# Side-chain changes in a minibinder against a bacterial GNAT family N-acetyltransferase

The target was a bacterial GNAT family N-acetyltransferase.

Target sequence: MRIFAISCSMCSTADQTRDDGYVLSFDPDRLDVAMIWMQLRDEYWSPKIRRDIVEKAIAGSVVAGVYLKPGEQVGYTRVVTDKACFAWVCDIFVLEAHRGKGLAKWMVRSMHEHPEHLTIRKWVLGTRSAHEVYRACGYSGLAKPEMWMERVLPPESWQE

Starting binder sequence: NSSSGGSSSDEEQREAIYRTYKARSDKAAKVPAESEERKEARIEYLQRRYDNAEELYEEGDYKEIAEEFIPLLEEQLEALQ

Folding the sequences together gives this model.
């Protein structure tokens, strides 16, 4: 726990800047919602997702974006959480031209380190092929997969 | 050339900005407008890119990048309106 963070209890979470010019921000007002929707509707986990669902998800979640000057968004992540006990990390993407620079790891670690998330004891995610990225962030396969169940709605409930 | 860290950082940032504009311009050209809702989202997307490019032009540091992409963005916006 840093003394600066304690002594500045009324400060908002500040943007983080990398030496190579990328900025990470938790401010949802900076999000490029049209770009996020266009990207997510082409992702394997959310094909043809309706825009109104993307907007509702943003509003109900903790979100982060990665930006280049003067505000070009190149990365996005969303965390579903009560900020106390549990978090589901989802909708992570980095635009292809910006991959291989550690941006996804940066977003995930920043979510873990966020001052409001320090009591969350269980973080989960699903991935088809990015397991190495998330192992670098401390994730592993489910310890007790038999304790997890899902209910999956048909696509017409959320697709175009 | 052993003390060019700042110059190296500026070049990396310049390349990243260029790749962003290039990739987004290429992606926007590939997405067909199939519905009025998608057309409005594509206009919104392109308008944000255009406004950002104008800001780069006005700031001066990346003017050559803005000069390349502003005309392309204008053409793409006109084609949708």
């Amino acid at each position: 726990m840093r003394i600066f963070a304690i002594s500045c209890s009324m400060c908002s979470t500040a943007d983080q800047t990398r030496d190579d010019g990328y900025v990470l921000s938790f401010d949802p007002d900076r999000l490029d919602v049209a770009m996020i929707w266009m990207q997510l509707r082409d992702e394997y986990w959310s094909p043809k997702i309706r825009r109104d669902i993307v907007e509702k998800a943003i509003a109900g979640s903790v979100v982060a974006g990665v930006y280049l000057k003067p505000g070009e968004q190149v990365g996005y992540t969303r965390v579903v959480t009560d900020k106390a006990c549990f978090a589901w990390v989802c909708d992570i993407f980095v635009l292809e031209a910006h991959r291989g620079k550690g941006l996804a790891k940066w977003m995930v670690r920043s979510m873990h380190e966020h001052p409001e998330h320090l009591t969350i004891r269980k973080w989960v995610l699903g991935t088809r092929s990015a397991h190495e990225v998330y192992r670098a962030c401390g994730y592993s396969g489910l310890a007790k997969p038999e304790m997890w169940m899902e209910r999956v709605l048909p696509p017409e409930s959320w697709q175009e | 050339n052993s003390s060019s860290g700042g110059s190296s950082s500026d070049e990396e940032q310049r390349e990243a900005i260029y790749r962003t504009y290039k990739a987004r311009s290429d992606k926007a050209a590939k997405v067909p407008a199939e519905s009025e809702e998608r057309k409005e989202a594509r206009i919104e997307y392109l308008q944000r890119r255009y406004d950002n490019a104008e800001e780069l032009y006005e700031e001066g540091d990346y003017k050559e990048i803005a000069e390349e992409f502003i005309p392309l963005l204008e053409e793409q916006l006109e084609a949708l309106q």

All structures were computed, and every statement about binding is a prediction drawn from those models, not a measurement.

## E44A/R49K/Y62F

The first variant, E44A/R49K/Y62F, hurt predicted binding relative to the starting design. It removed a negative charge and exchanged one basic residue for another in the binder's second helix, and took a hydroxyl from a loop. Neither design docked convincingly, so contacts could not explain the difference.

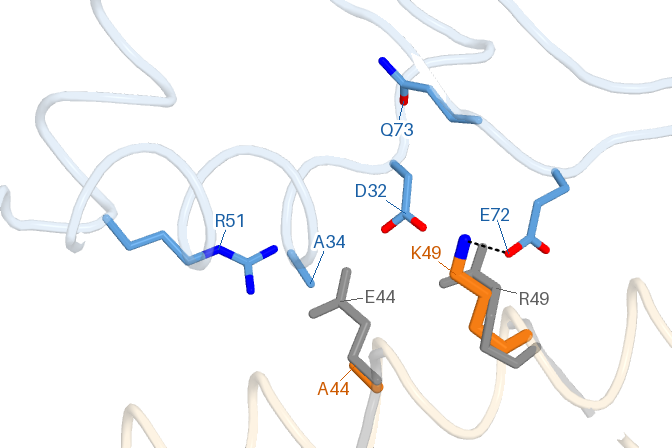
R49K and E44A near target Asp32, Arg51 and Glu72, with old side chains in gray, new ones in orange and target residues in blue. In every panel, a dashed line is a polar contact in that particular model; only those that persist from model to model count as bonds in the text.

## R24M/A41V/R49E

In the presence of R24M/A41V/R49E, predicted binding appeared diminished. The variant replaced a charge with a flexible hydrophobic chain in the first helix, and added bulk and reversed a charge in the second. Its placement on the target remained uncertain.

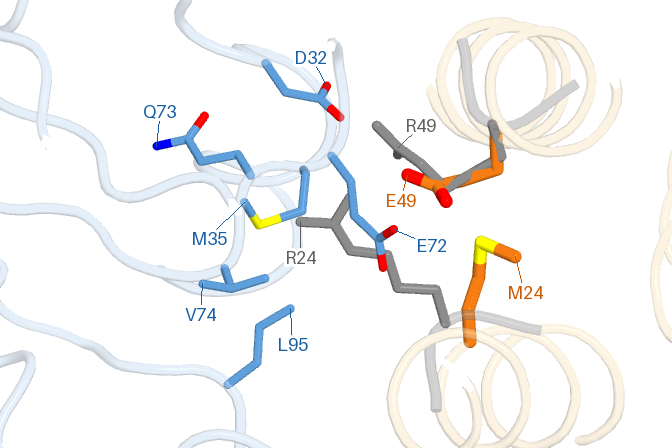
R24M and R49E near target Asp32, Met35, Glu72 and Leu95.

## R24I/A41V/E55D

Introducing R24I/A41V/E55D lowered the predicted affinity. Branched side chains at binder positions 24 and 41 and a shorter acid at 55 again gave no reliable binding mode, and their effects could not be separated.

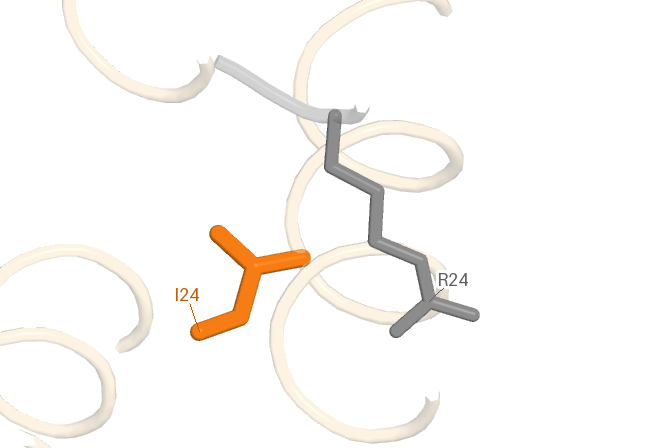
R24I, with the old binder laid onto the new pose and no target residue near enough to draw.

## A16P/Y21R/E44V

A16P/Y21R/E44V weakened modelled binding. Proline and valine are both poorer helix formers than the residues they replaced, but with no dependable complex the cause stayed unresolved. The starting design remained the current lead.

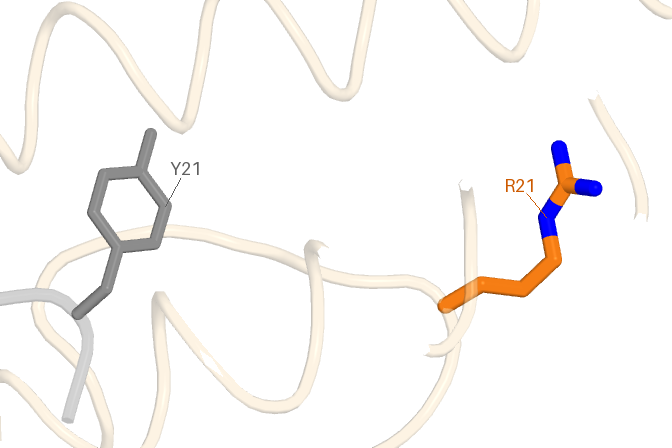
Y21R, with the old binder laid onto the new pose and no target residue within drawing range.

## R24F

With R24F, predicted binding appeared greatly enhanced. Where the arginine design had no settled position, Phe24 in the binder's first helix rested against target Met35, Glu72 and Leu95. The ring probably supplied a broad nonpolar anchor suited to the methionine and leucine. Methionine and isoleucine at position 24 had not given a reliable complex, although both had been accompanied by other changes. R24F became the current lead.

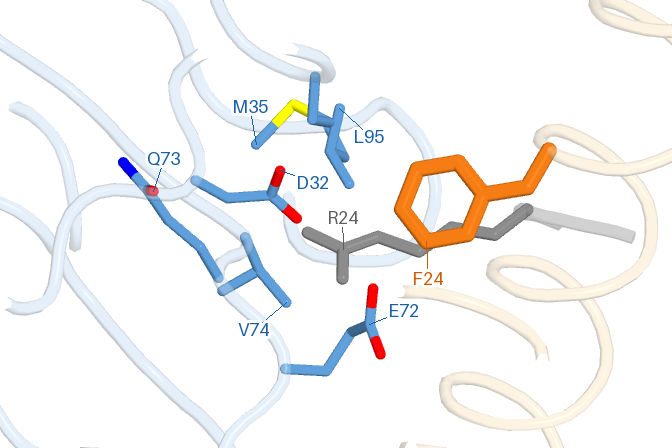
R24F among target Met35, Glu72 and Leu95.

## E44Y

Introducing E44Y reduced the computed affinity. Glu44, in the binder's second helix, had lain against target Ala34 and formed a salt bridge with target Arg51. Tyrosine kept the packing but not the bridge, suggesting that the negative charge mattered more here than added surface.

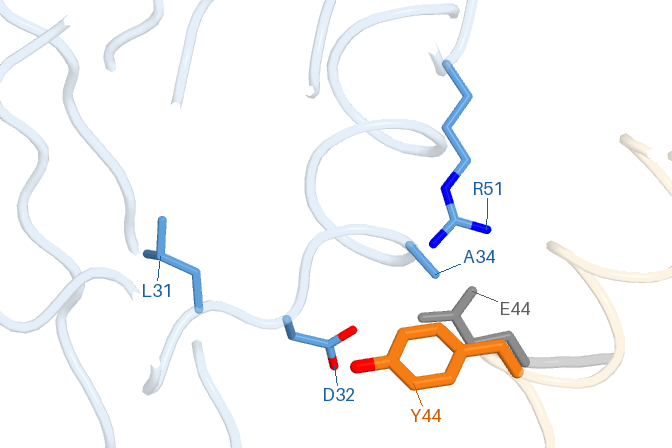
E44Y near target Ala34 and Arg51.

## R19D/K27D/E55Q

R19D/K27D/E55Q left predicted binding about the same. Binder Asp19 only grazed target Ala97, against which the arginine had packed. Asp27 gave up the lysine's contact with target Met38 and its salt bridge to Asp42, while Gln55 still met target Pro70. Binder Phe24 also lost Met35 and Leu95.

New contacts may have compensated: binder Ser9 hydrogen-bonded to the backbone of target Asp19, and binder Thr20 and Glu37 reached target Glu72 and Trp37, respectively. The variant was not carried forward.

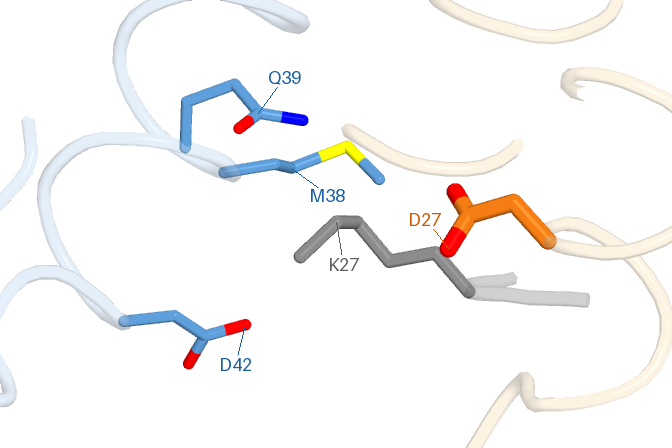
K27D near target Met38 and Asp42.

## Y45G

With Y45G present, modelled binding appeared diminished. Tyr45, in the binder's second helix, had covered target Ala34, Met35 and Met38, whereas glycine made no lasting contact. Binder Phe24 also lost Met35, and Lys27 lost Met38 and Asp42. Removing the ring probably loosened the surrounding interface, and glycine may have weakened the helix.

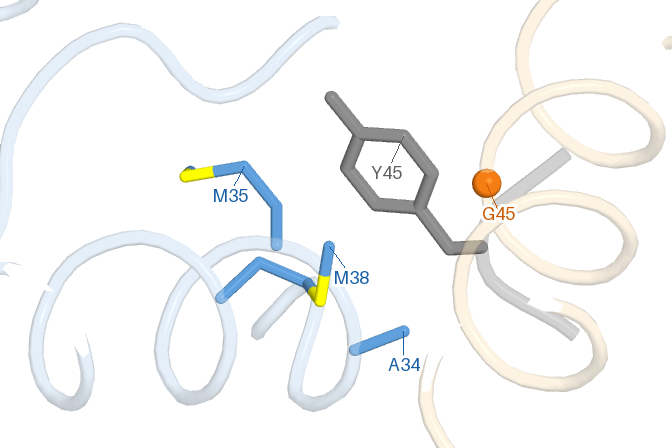
Y45G beside target Ala34, Met35 and Met38.

## R19K/K27E/A41I

Introducing R19K/K27E/A41I sharply lowered the predicted affinity, and the binder no longer docked reliably. In the current lead, Arg19 met target Ala97, Lys27 paired with target Asp42, and Ala41 sat against target Trp37. Glu27 could have repelled Asp42, but an aspartate at 27 had been tolerated in another combination. Crowding of Trp37 by the larger isoleucine was also plausible, though not tested alone.

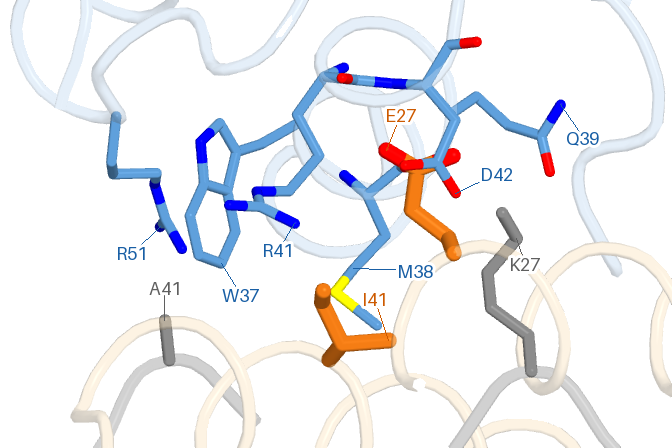
K27E and A41I near target Trp37, Met38 and Asp42, with the variant laid onto the earlier design's pose.

## F24Y

F24Y hurt predicted binding. Binder Tyr24 hydrogen-bonded to target Glu72 and still packed against it and Leu95, but lost Met35. Binder Arg48 also gained hydrogen bonds to the backbone of target Arg30 and Leu31. The outcome suggested that the phenylalanine's nonpolar fit was worth more than these polar gains.

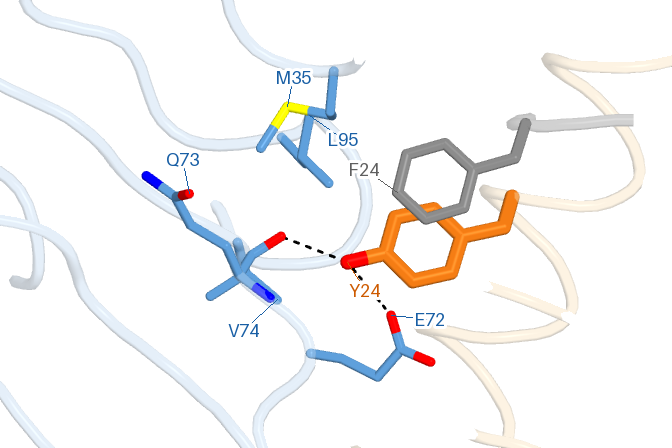
F24Y among target Met35, Glu72 and Leu95.

## V31F

In the presence of V31F, computed binding appeared enhanced. Val31, in the loop between the binder's first two helices, had scarcely reached target Met38. Phenylalanine extended across target Trp37, Met38 and Arg41, probably burying surface that valine was too short to cover. Binder Arg48 gained backbone hydrogen bonds to target Arg30 and Leu31, while binder Arg38 lost packing against target Glu160. The current lead became R24F/V31F.

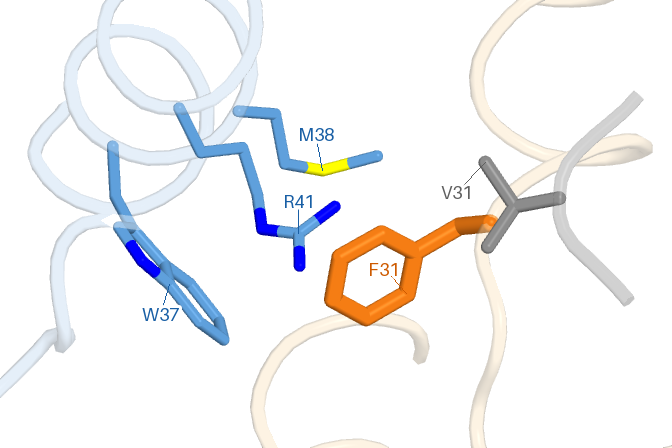
V31F beside target Trp37, Met38 and Arg41.

## Y21L/E37P/N52D

Introducing Y21L/E37P/N52D greatly reduced the predicted affinity and left no credible complex. Binder Tyr21 and Asn52 had both packed against and hydrogen-bonded to target Glu72, with Asn52 also touching Pro70. Leucine could not donate that bond, and aspartate replaced a donor with a like charge. Binder Glu37 had only brushed target Arg51, but proline there could have distorted the second helix. Any of these might have contributed.

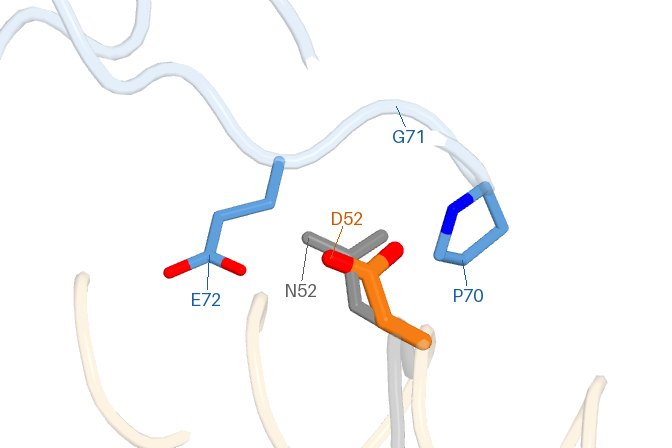
N52D near target Pro70 and Glu72.

## E12Y

E12Y weakened modelled binding. Glu12, in the binder's first helix, had formed a salt bridge with target Lys101, and tyrosine found no stable partner. As at position 44, the ring apparently could not replace a charge pair.

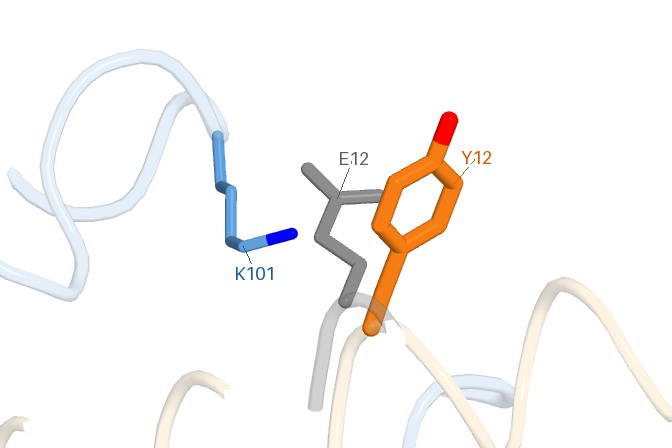
E12Y near target Lys101.

## S25V/K30E/R38N

With S25V/K30E/R38N, predicted binding appeared enhanced. Binder position 25 made no persistent target contact as either residue. Lys30 had made none either, and Glu30 now lay near the like-charged target Asp42. In the second helix, Arg38 had paired with target Glu160 but sat close to the positive target Arg41, whereas Asn38 only skimmed target Trp37.

Binder Pro32 newly packed against target Trp37, Met38 and Arg41, while Phe31 lost Arg41 and Tyr45 lost Met38. Relief of charge repulsion and closer loop packing may have outweighed the losses, but no single change could be credited. All three were added to the current lead.

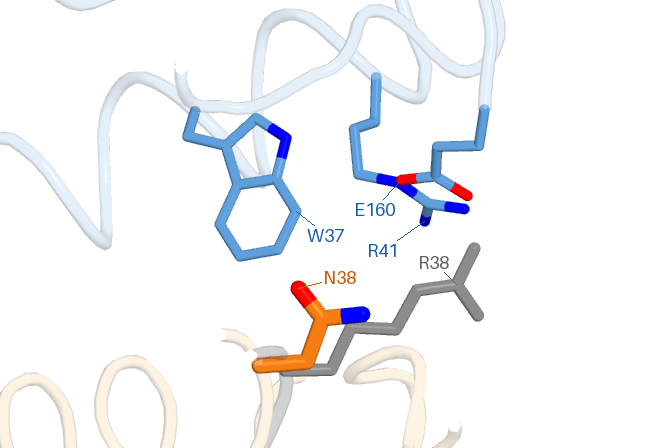
R38N near target Trp37, Arg41 and Glu160.

## L56I

Introducing L56I kept the predicted affinity about the same. Either residue in the binder's second helix packed against target Pro70. Binder Arg49 gained packing on target Glu72, while Asn52 lost Pro70 and Asp61 lost its salt bridge to target Lys69. These shifts apparently balanced, and leucine was retained.

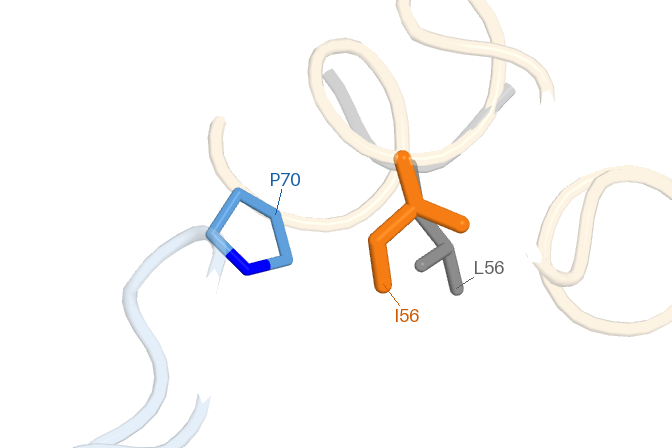
L56I beside target Pro70.

## Final design and target preferences

The best design carried R24F/S25V/K30E/V31F/R38N. It had a confidently modelled interface and far better predicted binding than the starting design.

Final binder sequence: NSSSGGSSSDEEQREAIYRTYKAFVDKAAEFPAESEENKEARIEYLQRRYDNAEELYEEGDYKEIAEEFIPLLEEQLEALQ

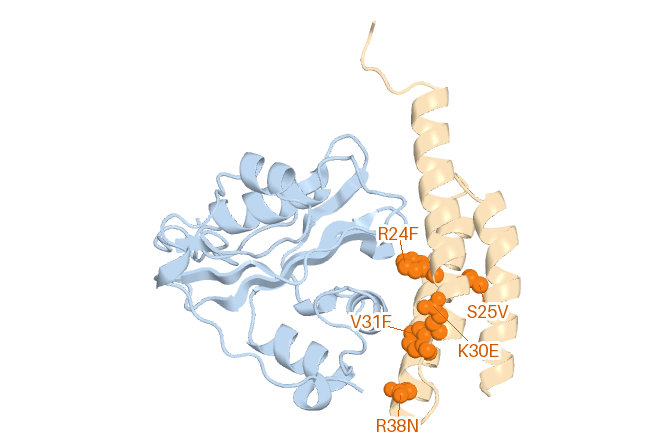
The final complex, with the target in pale blue, the binder in pale orange and side chains that differ from the start as orange spheres.

The predictions favored aromatic cover of the target's nonpolar surface: binder Phe24 on Met35 and Leu95, Phe31 with Pro32 on Trp37 and Met38, and Tyr45 on Ala34 and Met35. At binder position 56, leucine or isoleucine served against target Pro70.

Around this core, they favored acids at binder positions 12 and 44, facing target Lys101 and Arg51. The final model also paired binder Arg48 and Arg49 with target Asp32, and Arg49 with Glu72. Neutral hydrogen-bond donors at binder positions 21 and 52 engaged Glu72 as well, although none of these four positions was tested alone.

The predictions argued against adding a hydroxyl to Phe24, removing the side chain at 45, or trading the acid at 12 or 44 for tyrosine. Helix prolines, bulk at 41 and loss of the donors to target Glu72 also warranted caution, though that evidence came only from combined changes.